Target, a rubrerythrin diiron-binding domain-containing protein: MSVSQPVASDHQLARLLQIGMVLEEVVEARAHQHYRSVSADLDTEIEALLEHAAEESADHRDRLAALIDDLDAERIPFEQIAPLVADHYDRDRDTDGVLYDQLCNEETAYKFYDDLIAAIEASSATFGIDREQLVATLSAIREEEADGAEEVTRLMEARE

Starting design, a 63-residue minibinder: MRLYERVPNNWSQPAYNIEESEIDDFDLDDYERRALKLFYRIVMAIVELDGPELAEFFGERRR

Modelled complex:
Amino acid sequence: MSVSQPVASDHQLARLLQIGMVLEEVVEARAHQHYRSVSADLDTEIEALLEHAAEESADHRDRLAALIDDLDAERIPFEQIAPLVADHYDRDRDTDGVLYDQLCNEETAYKFYDDLIAAIEASSATFGIDREQLVATLSAIREEEADGAEEVTRLMEARE
Amino acid sequence: MRLYERVPNNWSQPAYNIEESEIDDFDLDDYERRALKLFYRIVMAIVELDGPELAEFFGERRR
């Protein structure tokens, strides 16, 4: 069993939440790209899943932004972050590859939020956000990632 | 079989403690590796722009 580092300050918390925001921004963009690049070959159920995933990522980003706005810390402007995370995308034109990419992204997000919650719960610091509200919001997002991963898994197994 | 069940526990914190190329040594397929490298790059970008306060959360490199 691993032990998480506790979150030490509002500054660290804001930066960790911002990591989540950037992850959600990238995942949203990838869901849109998958939809646009292969939508003519996708069935209606997969198209609905990708549209829902993009909407959920945008919602998660907005909820994380609201938490950050309540902290006494300035955000790093996204335009400074974007060039450093900009990367070569291999576009998947295969339906199975699109679903598996989505699954891996949702599992990565789930693990990030789970680790962040553990780090917050391990902390004795006083934050500018109510701790119970912070954990509740992050837990809700984490469970939404788990639900998304289960839905993608079900669709992949049905196609086998 | 979820990605997080196949990588070391607390992989999101240790990501800073390894080189990106070490992710290639994990028993992961190309899709799983891509997702982990994306997260790694986001973490490293924000640590680079923020500096030592966030780096302290992720700890010192072990190698």

The site is mostly helical. The target presents nonpolar side chains such as Leu16, Ile19, Val22, Ile81 and Phe112, along with His11, Arg15, Glu107, Lys111 and an acidic loop carrying Asp92 and Asp94. The binder meets it with helices 1, 3 and 4 and its N-terminal loop. Every verdict on binding comes from a computed assessment of the interface, and the structures too are predicted, not measured.

## Variant 1: position 35

Leucine in place of binder Ala35 is predicted to be harmful. This helix 3 position keeps target Cys104 and now reaches Asn105, but binder Tyr31 loses its hydrogen bond to target Asp92. The extra bulk may disturb how the helix sits.

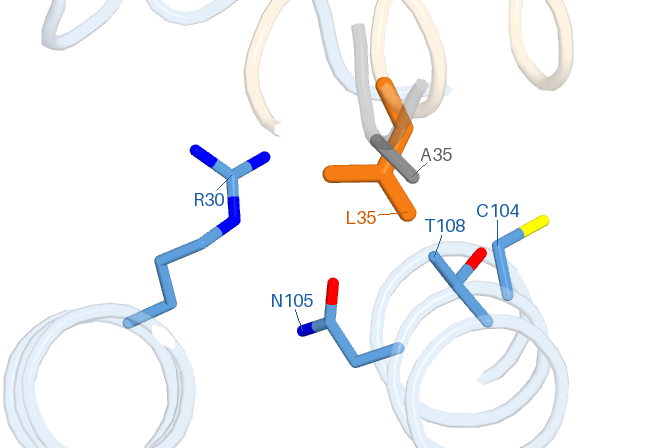
Leucine (orange) in place of Ala35 (gray), with target Arg30, Cys104, Asn105 and Thr108 in blue. Only one of the repeated predictions is pictured each time, with dashes for its possible hydrogen bonds; only those that persist from model to model count as bonds in the text.

## Variant 2: positions 13, 32 and 57

Valine in place of Gln13, isoleucine in place of Glu32 and asparagine in place of Phe57 give a poorer predicted binder. Position 13 trades target Ser4 for Phe112, and position 32 loses a hydrogen bond to target Tyr100. Asparagine only grazes the patch around target Val7 and Leu16 that the ring covered. Any of these could contribute.

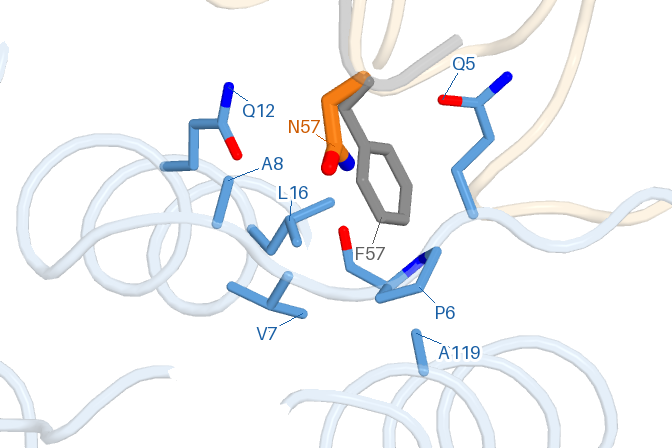
Asparagine in place of Phe57, with target Gln5, Pro6, Val7, Gln12 and Leu16.

## Variant 3: positions 3, 9 and 10

Together, lysine in place of Leu3, threonine in place of Asn9 and glutamine in place of Asn10 are predicted to be harmless. In this binder loop, position 3 leaves target Glu107 for Glu150, position 9 remains peripheral, and position 10 lets go of target Ser2. The loop seems to tolerate some rearrangement, and the starting design remains the incumbent.

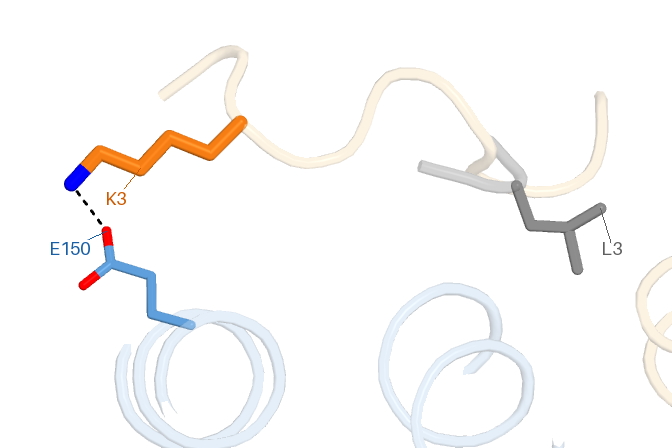
Lysine in place of Leu3 near target Glu150, with the old binder overlaid on the new pose.

## Variant 4: positions 6, 12 and 14

Lysine in place of Arg6, leucine in place of Ser12 and aspartate in place of Pro14 make a far better predicted binder. All three enter the incumbent.

In binder helix 1, serine hydrogen-bonded to target Asp115. Leucine holds that residue through a backbone hydrogen bond and also lies against target Leu16 and Phe112. The aspartate adds a hydrogen bond to target Ser2, while position 6 makes no lasting contact either way. Burying nonpolar surface is a plausible source of the gain, though no change is isolated here.

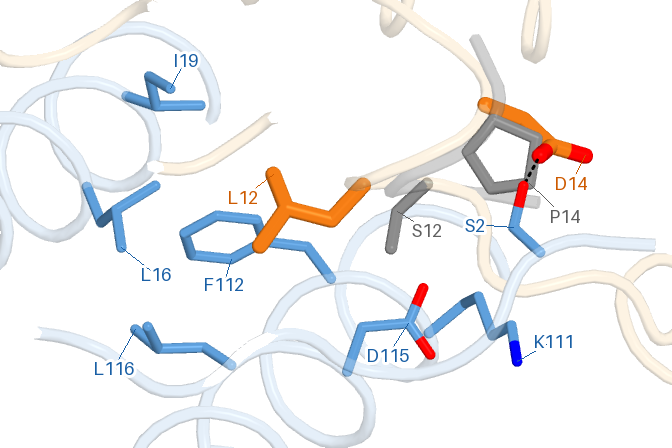
Leucine in place of Ser12 and aspartate in place of Pro14, with target Ser2, Leu16, Phe112 and Asp115.

## Variant 5: position 57

On its own, asparagine in place of Phe57 yields a poorer predicted binder. The ring on binder helix 4 spanned target Gln5, Pro6, Val7, Gln12, Leu16 and Ala119. Asparagine holds none of them, probably being too small and polar for this patch.

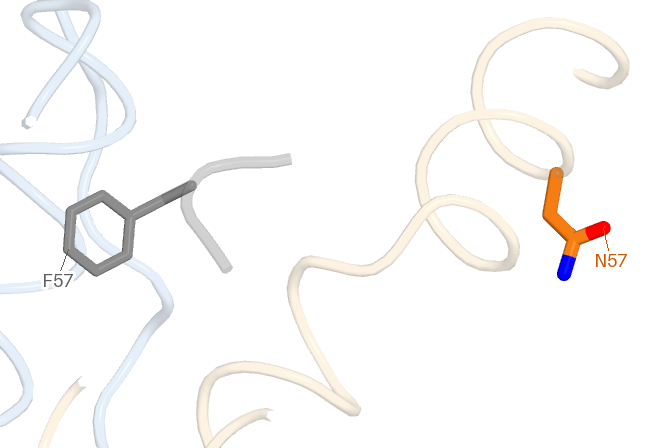
Asparagine in place of Phe57, with the old binder overlaid on the new pose and no target residue near enough to draw.

## Variant 6: positions 12, 14 and 50

Glutamate in place of Leu12, proline in place of Asp14 and alanine in place of Asp50 are predicted to be very harmful as a set. Binder position 12 abandons target Leu16, Phe112 and Asp115, a nonpolar and acidic setting that likely suits a carboxylate badly. Proline drops the hydrogen bond to target Ser2, and alanine loses the polar links to target His11 and Arg15.

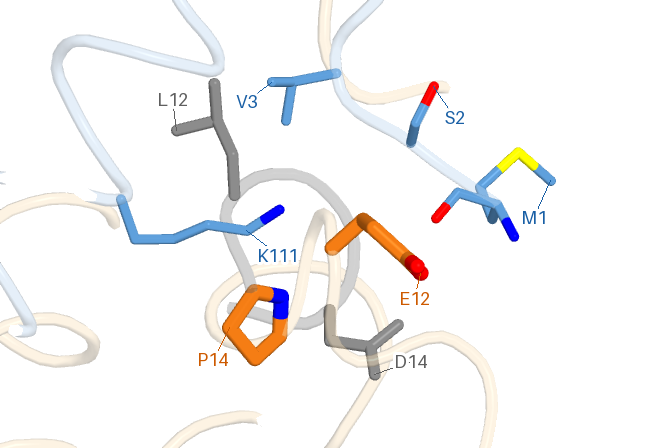
Glutamate in place of Leu12 and proline in place of Asp14, with target Met1, Ser2, Val3 and Lys111 and the old binder overlaid on the new pose.

## Variant 7: position 45

Valine in place of binder Ala45 is predicted to be harmless. It keeps target Leu84 and adds Val85, while binder Ile42 loses that same Val85 contact. Packing along helix 3 may simply be redistributed, and the incumbent stays.

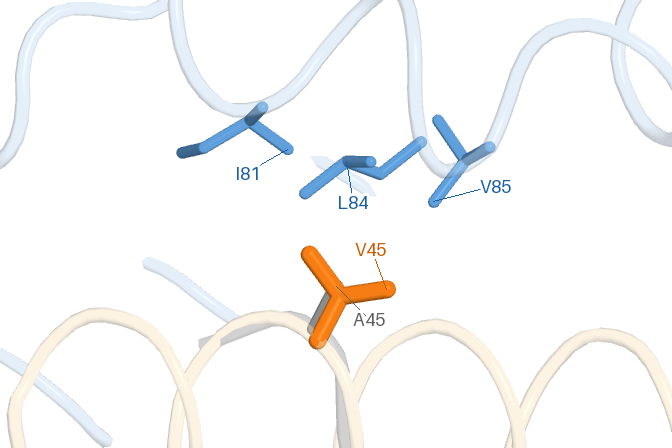
Valine in place of Ala45, with target Ile81, Leu84 and Val85.

## Variant 8: position 29

With methionine in place of binder Asp29, predicted binding is about the same. This loop position loses its hydrogen bond to target Tyr100, as does binder Glu32. Those bonds appear dispensable, perhaps because water can replace them. The change is not kept.

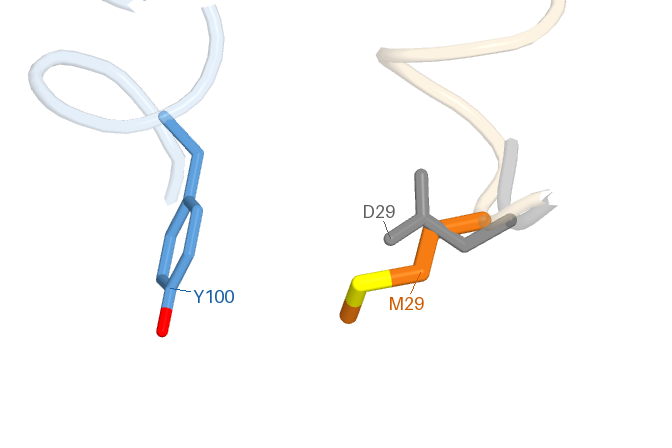
Methionine in place of Asp29, with target Tyr100.

## Variant 9: position 8

Glutamate in place of binder Pro8 is predicted to be helpful and joins the incumbent. Either residue merely brushes target Lys111, so the contacts do not explain the gain. Longer-range attraction to the lysine or a freer loop backbone are possibilities.

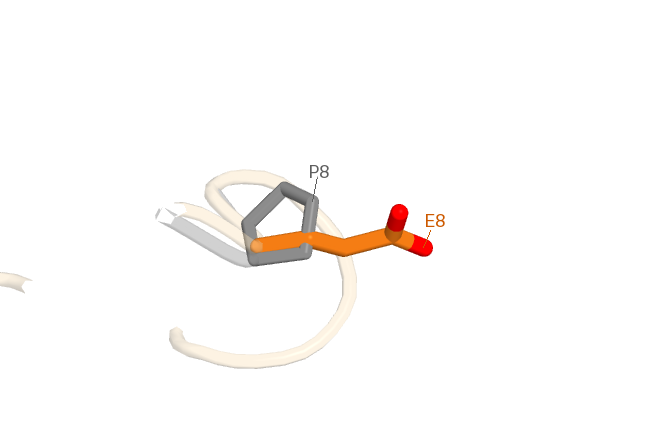
Glutamate in place of Pro8, with no target residue near enough to draw.

## Variant 10: positions 45, 50 and 54

Proline in place of Ala45, serine in place of Asp50 and methionine in place of Leu54 produce a far poorer predicted binder. Serine gives up the hydrogen bond to target His11 and the salt bridge to Arg15. Proline adds target Val85 and methionine adds target Gln12, but proline lacks a backbone NH and may also strain binder helix 3.

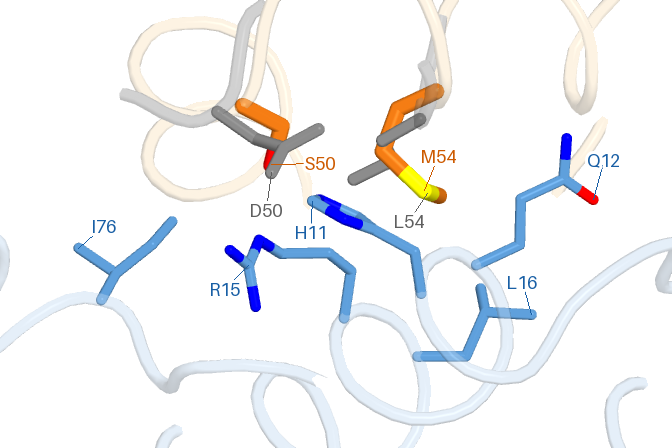
Methionine in place of Leu54 and serine in place of Asp50, with target His11, Gln12, Arg15 and Leu16.

## Variant 11: position 30

Lysine in place of Asp30 gives a better predicted binder, which becomes the incumbent. The aspartate, at the start of binder helix 3, had no stable partner on the target. Lysine forms salt bridges with target Asp92 and Asp94, and binder Tyr31 gains a hydrogen bond to the latter. Matching the acidic loop with a positive charge is the likely benefit.

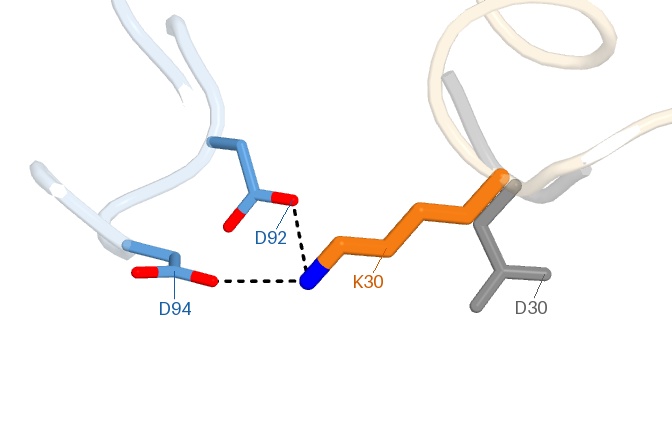
Lysine in place of Asp30, with target Asp92 and Asp94.

## Variant 12: positions 3, 4 and 46

Combining lysine in place of Leu3, methionine in place of Tyr4 and phenylalanine in place of Ile46 is predicted to be very harmful. The binder's first residues largely release target Glu107, Tyr110 and Lys111. In helix 3, phenylalanine gains target Val22 and Ile76 but leaves Arg15. Since variant 3 tolerates the lysine, suspicion falls on the other two changes.

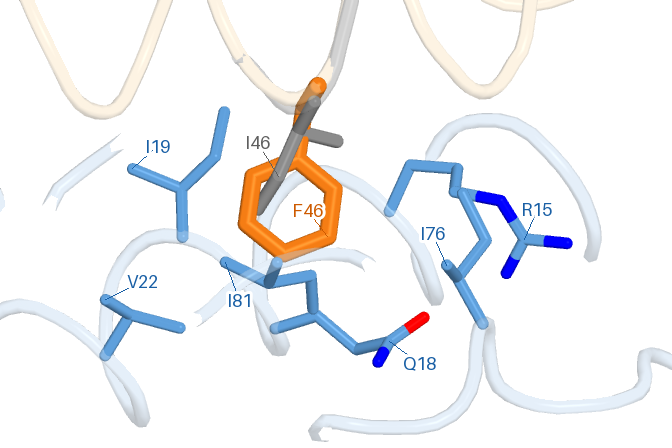
Phenylalanine in place of Ile46, with target Gln18, Ile19, Val22, Ile76 and Ile81.

## Variant 13: position 39

Glutamine in place of binder Phe39 is predicted to be harmful. Both side chains rest against target Thr108 and Phe112, so the partners alone do not account for it. A polar amide is presumably a worse match for the target's aromatic ring.

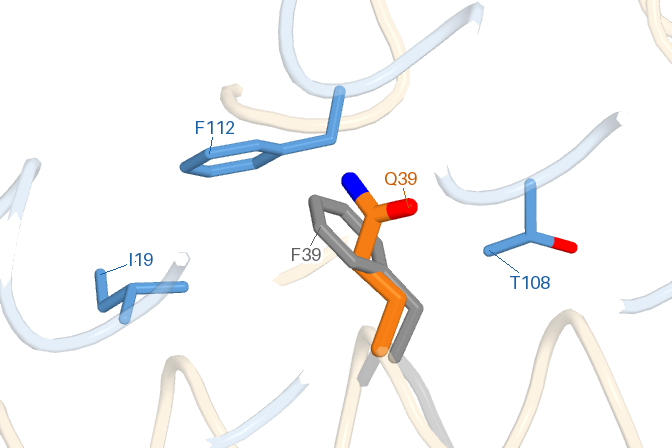
Glutamine in place of Phe39, with target Ile19, Thr108 and Phe112.

## Variant 14: position 50

Alanine in place of Asp50, now alone, makes a far poorer predicted binder. It still touches target Arg15 but can neither form the salt bridge nor hydrogen-bond to target His11. The carboxylate appears to anchor this end of binder helix 3, and its removal could explain much of variants 6 and 10.

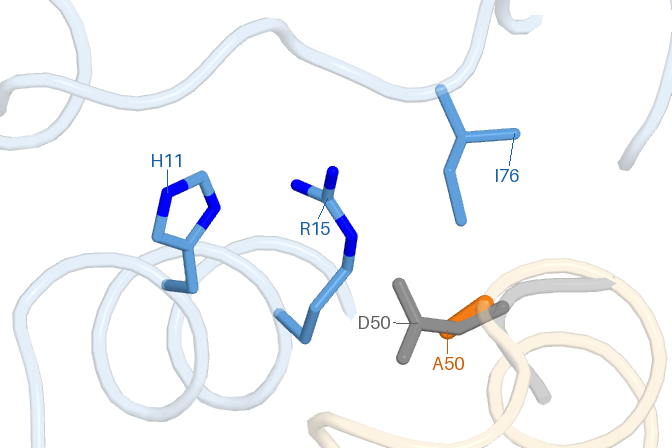
Alanine in place of Asp50, with target His11, Arg15 and Ile76.

## Variant 15: position 42

Valine in place of binder Ile42 is predicted to be harmless. Though smaller, it still meets target Ile19, Val22 and Leu23, so either branched side chain seems adequate for this nonpolar patch. The incumbent keeps isoleucine.

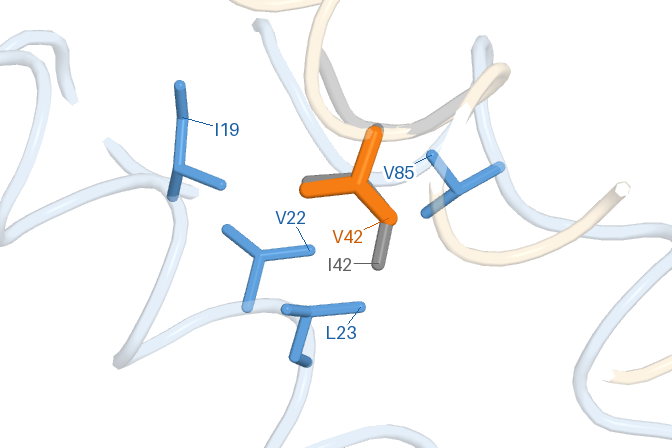
Valine in place of Ile42, with target Ile19, Val22, Leu23 and Val85.

## Variant 16: position 57

Histidine in place of Phe57 gives a comparable predicted binder and is not carried forward. It retains target Gln5, Val7, Gln12 and Leu16, loses Ala119, and hydrogen-bonds to the backbone of target Pro6. Set beside asparagine, this suggests that a ring matters more here than being strictly nonpolar.

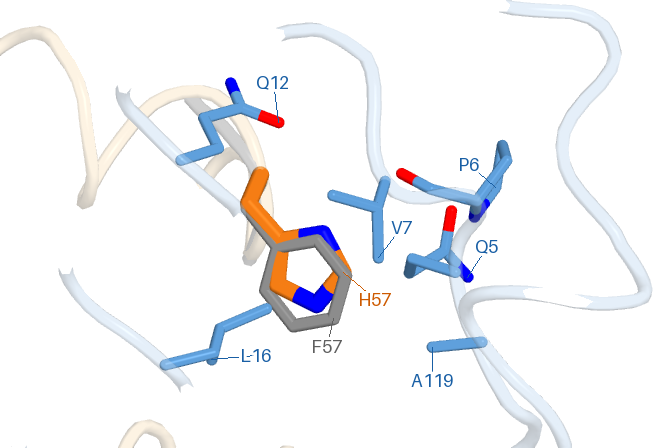
Histidine in place of Phe57, with target Gln5, Pro6, Val7, Gln12 and Leu16.

## Variant 17: positions 2, 3 and 50

With serine in place of Arg2, serine in place of Leu3 and lysine in place of Asp50, the design is a far poorer predicted binder. Neither serine holds target Glu107. Lysine loses target His11 and brings a positive charge up against target Arg15. Losing the aspartate may be enough, given variant 14, although the loop changes could add to the cost.

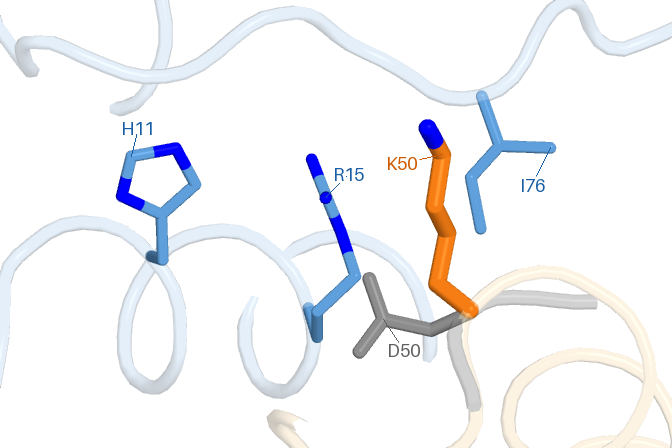
Lysine in place of Asp50, with target His11, Arg15 and Ile76.

## Variant 18: position 12

Valine in place of binder Leu12 is predicted to be very harmful. It keeps target Phe112 and Asp115 but falls short of Leu16, which serine and glutamate also miss. Reach therefore seems to matter, and valine's lower helix propensity may contribute. This supports a major role for the leucine in variant 4.

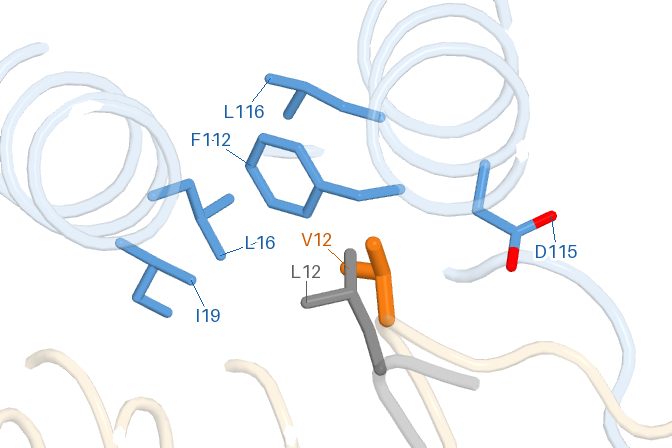
Valine in place of Leu12, with target Leu16, Ile19, Phe112 and Asp115.

## The final design

Variant 11 ranks best overall and is a far better predicted binder than the start, with a confidently modelled interface. It carries lysine in place of Arg6, glutamate in place of Pro8, leucine in place of Ser12, aspartate in place of Pro14 and lysine in place of Asp30.

Final sequence: MRLYEKVENNWLQDAYNIEESEIDDFDLDKYERRALKLFYRIVMAIVELDGPELAEFFGERRR

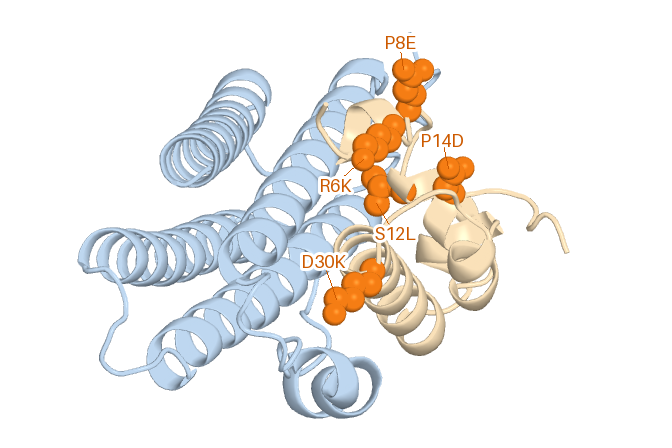
The final complex, with the target pale blue, the binder pale orange and side chains that differ from the start as orange spheres.

## What this target wants

The predictions most strongly favor two binder residues: aspartate at 50, paired with target His11 and Arg15, and leucine at 12, spanning target Leu16 and Phe112. They also favor phenylalanine at 39, a phenylalanine or histidine ring at 57, and lysine at 30 facing the target's acidic loop. Glutamate is preferred to proline at 8, for unclear reasons. Valine is tolerated at 42 or 45, as is methionine at 29.

The predictions argue against removing the carboxylate at 50, shortening the leucine at 12, putting amides at 39 or 57, and enlarging the alanine at 35 to leucine. Proline at 45, phenylalanine at 46 and replacement of binder Arg2 or Tyr4 also call for caution, though each appears only alongside other changes.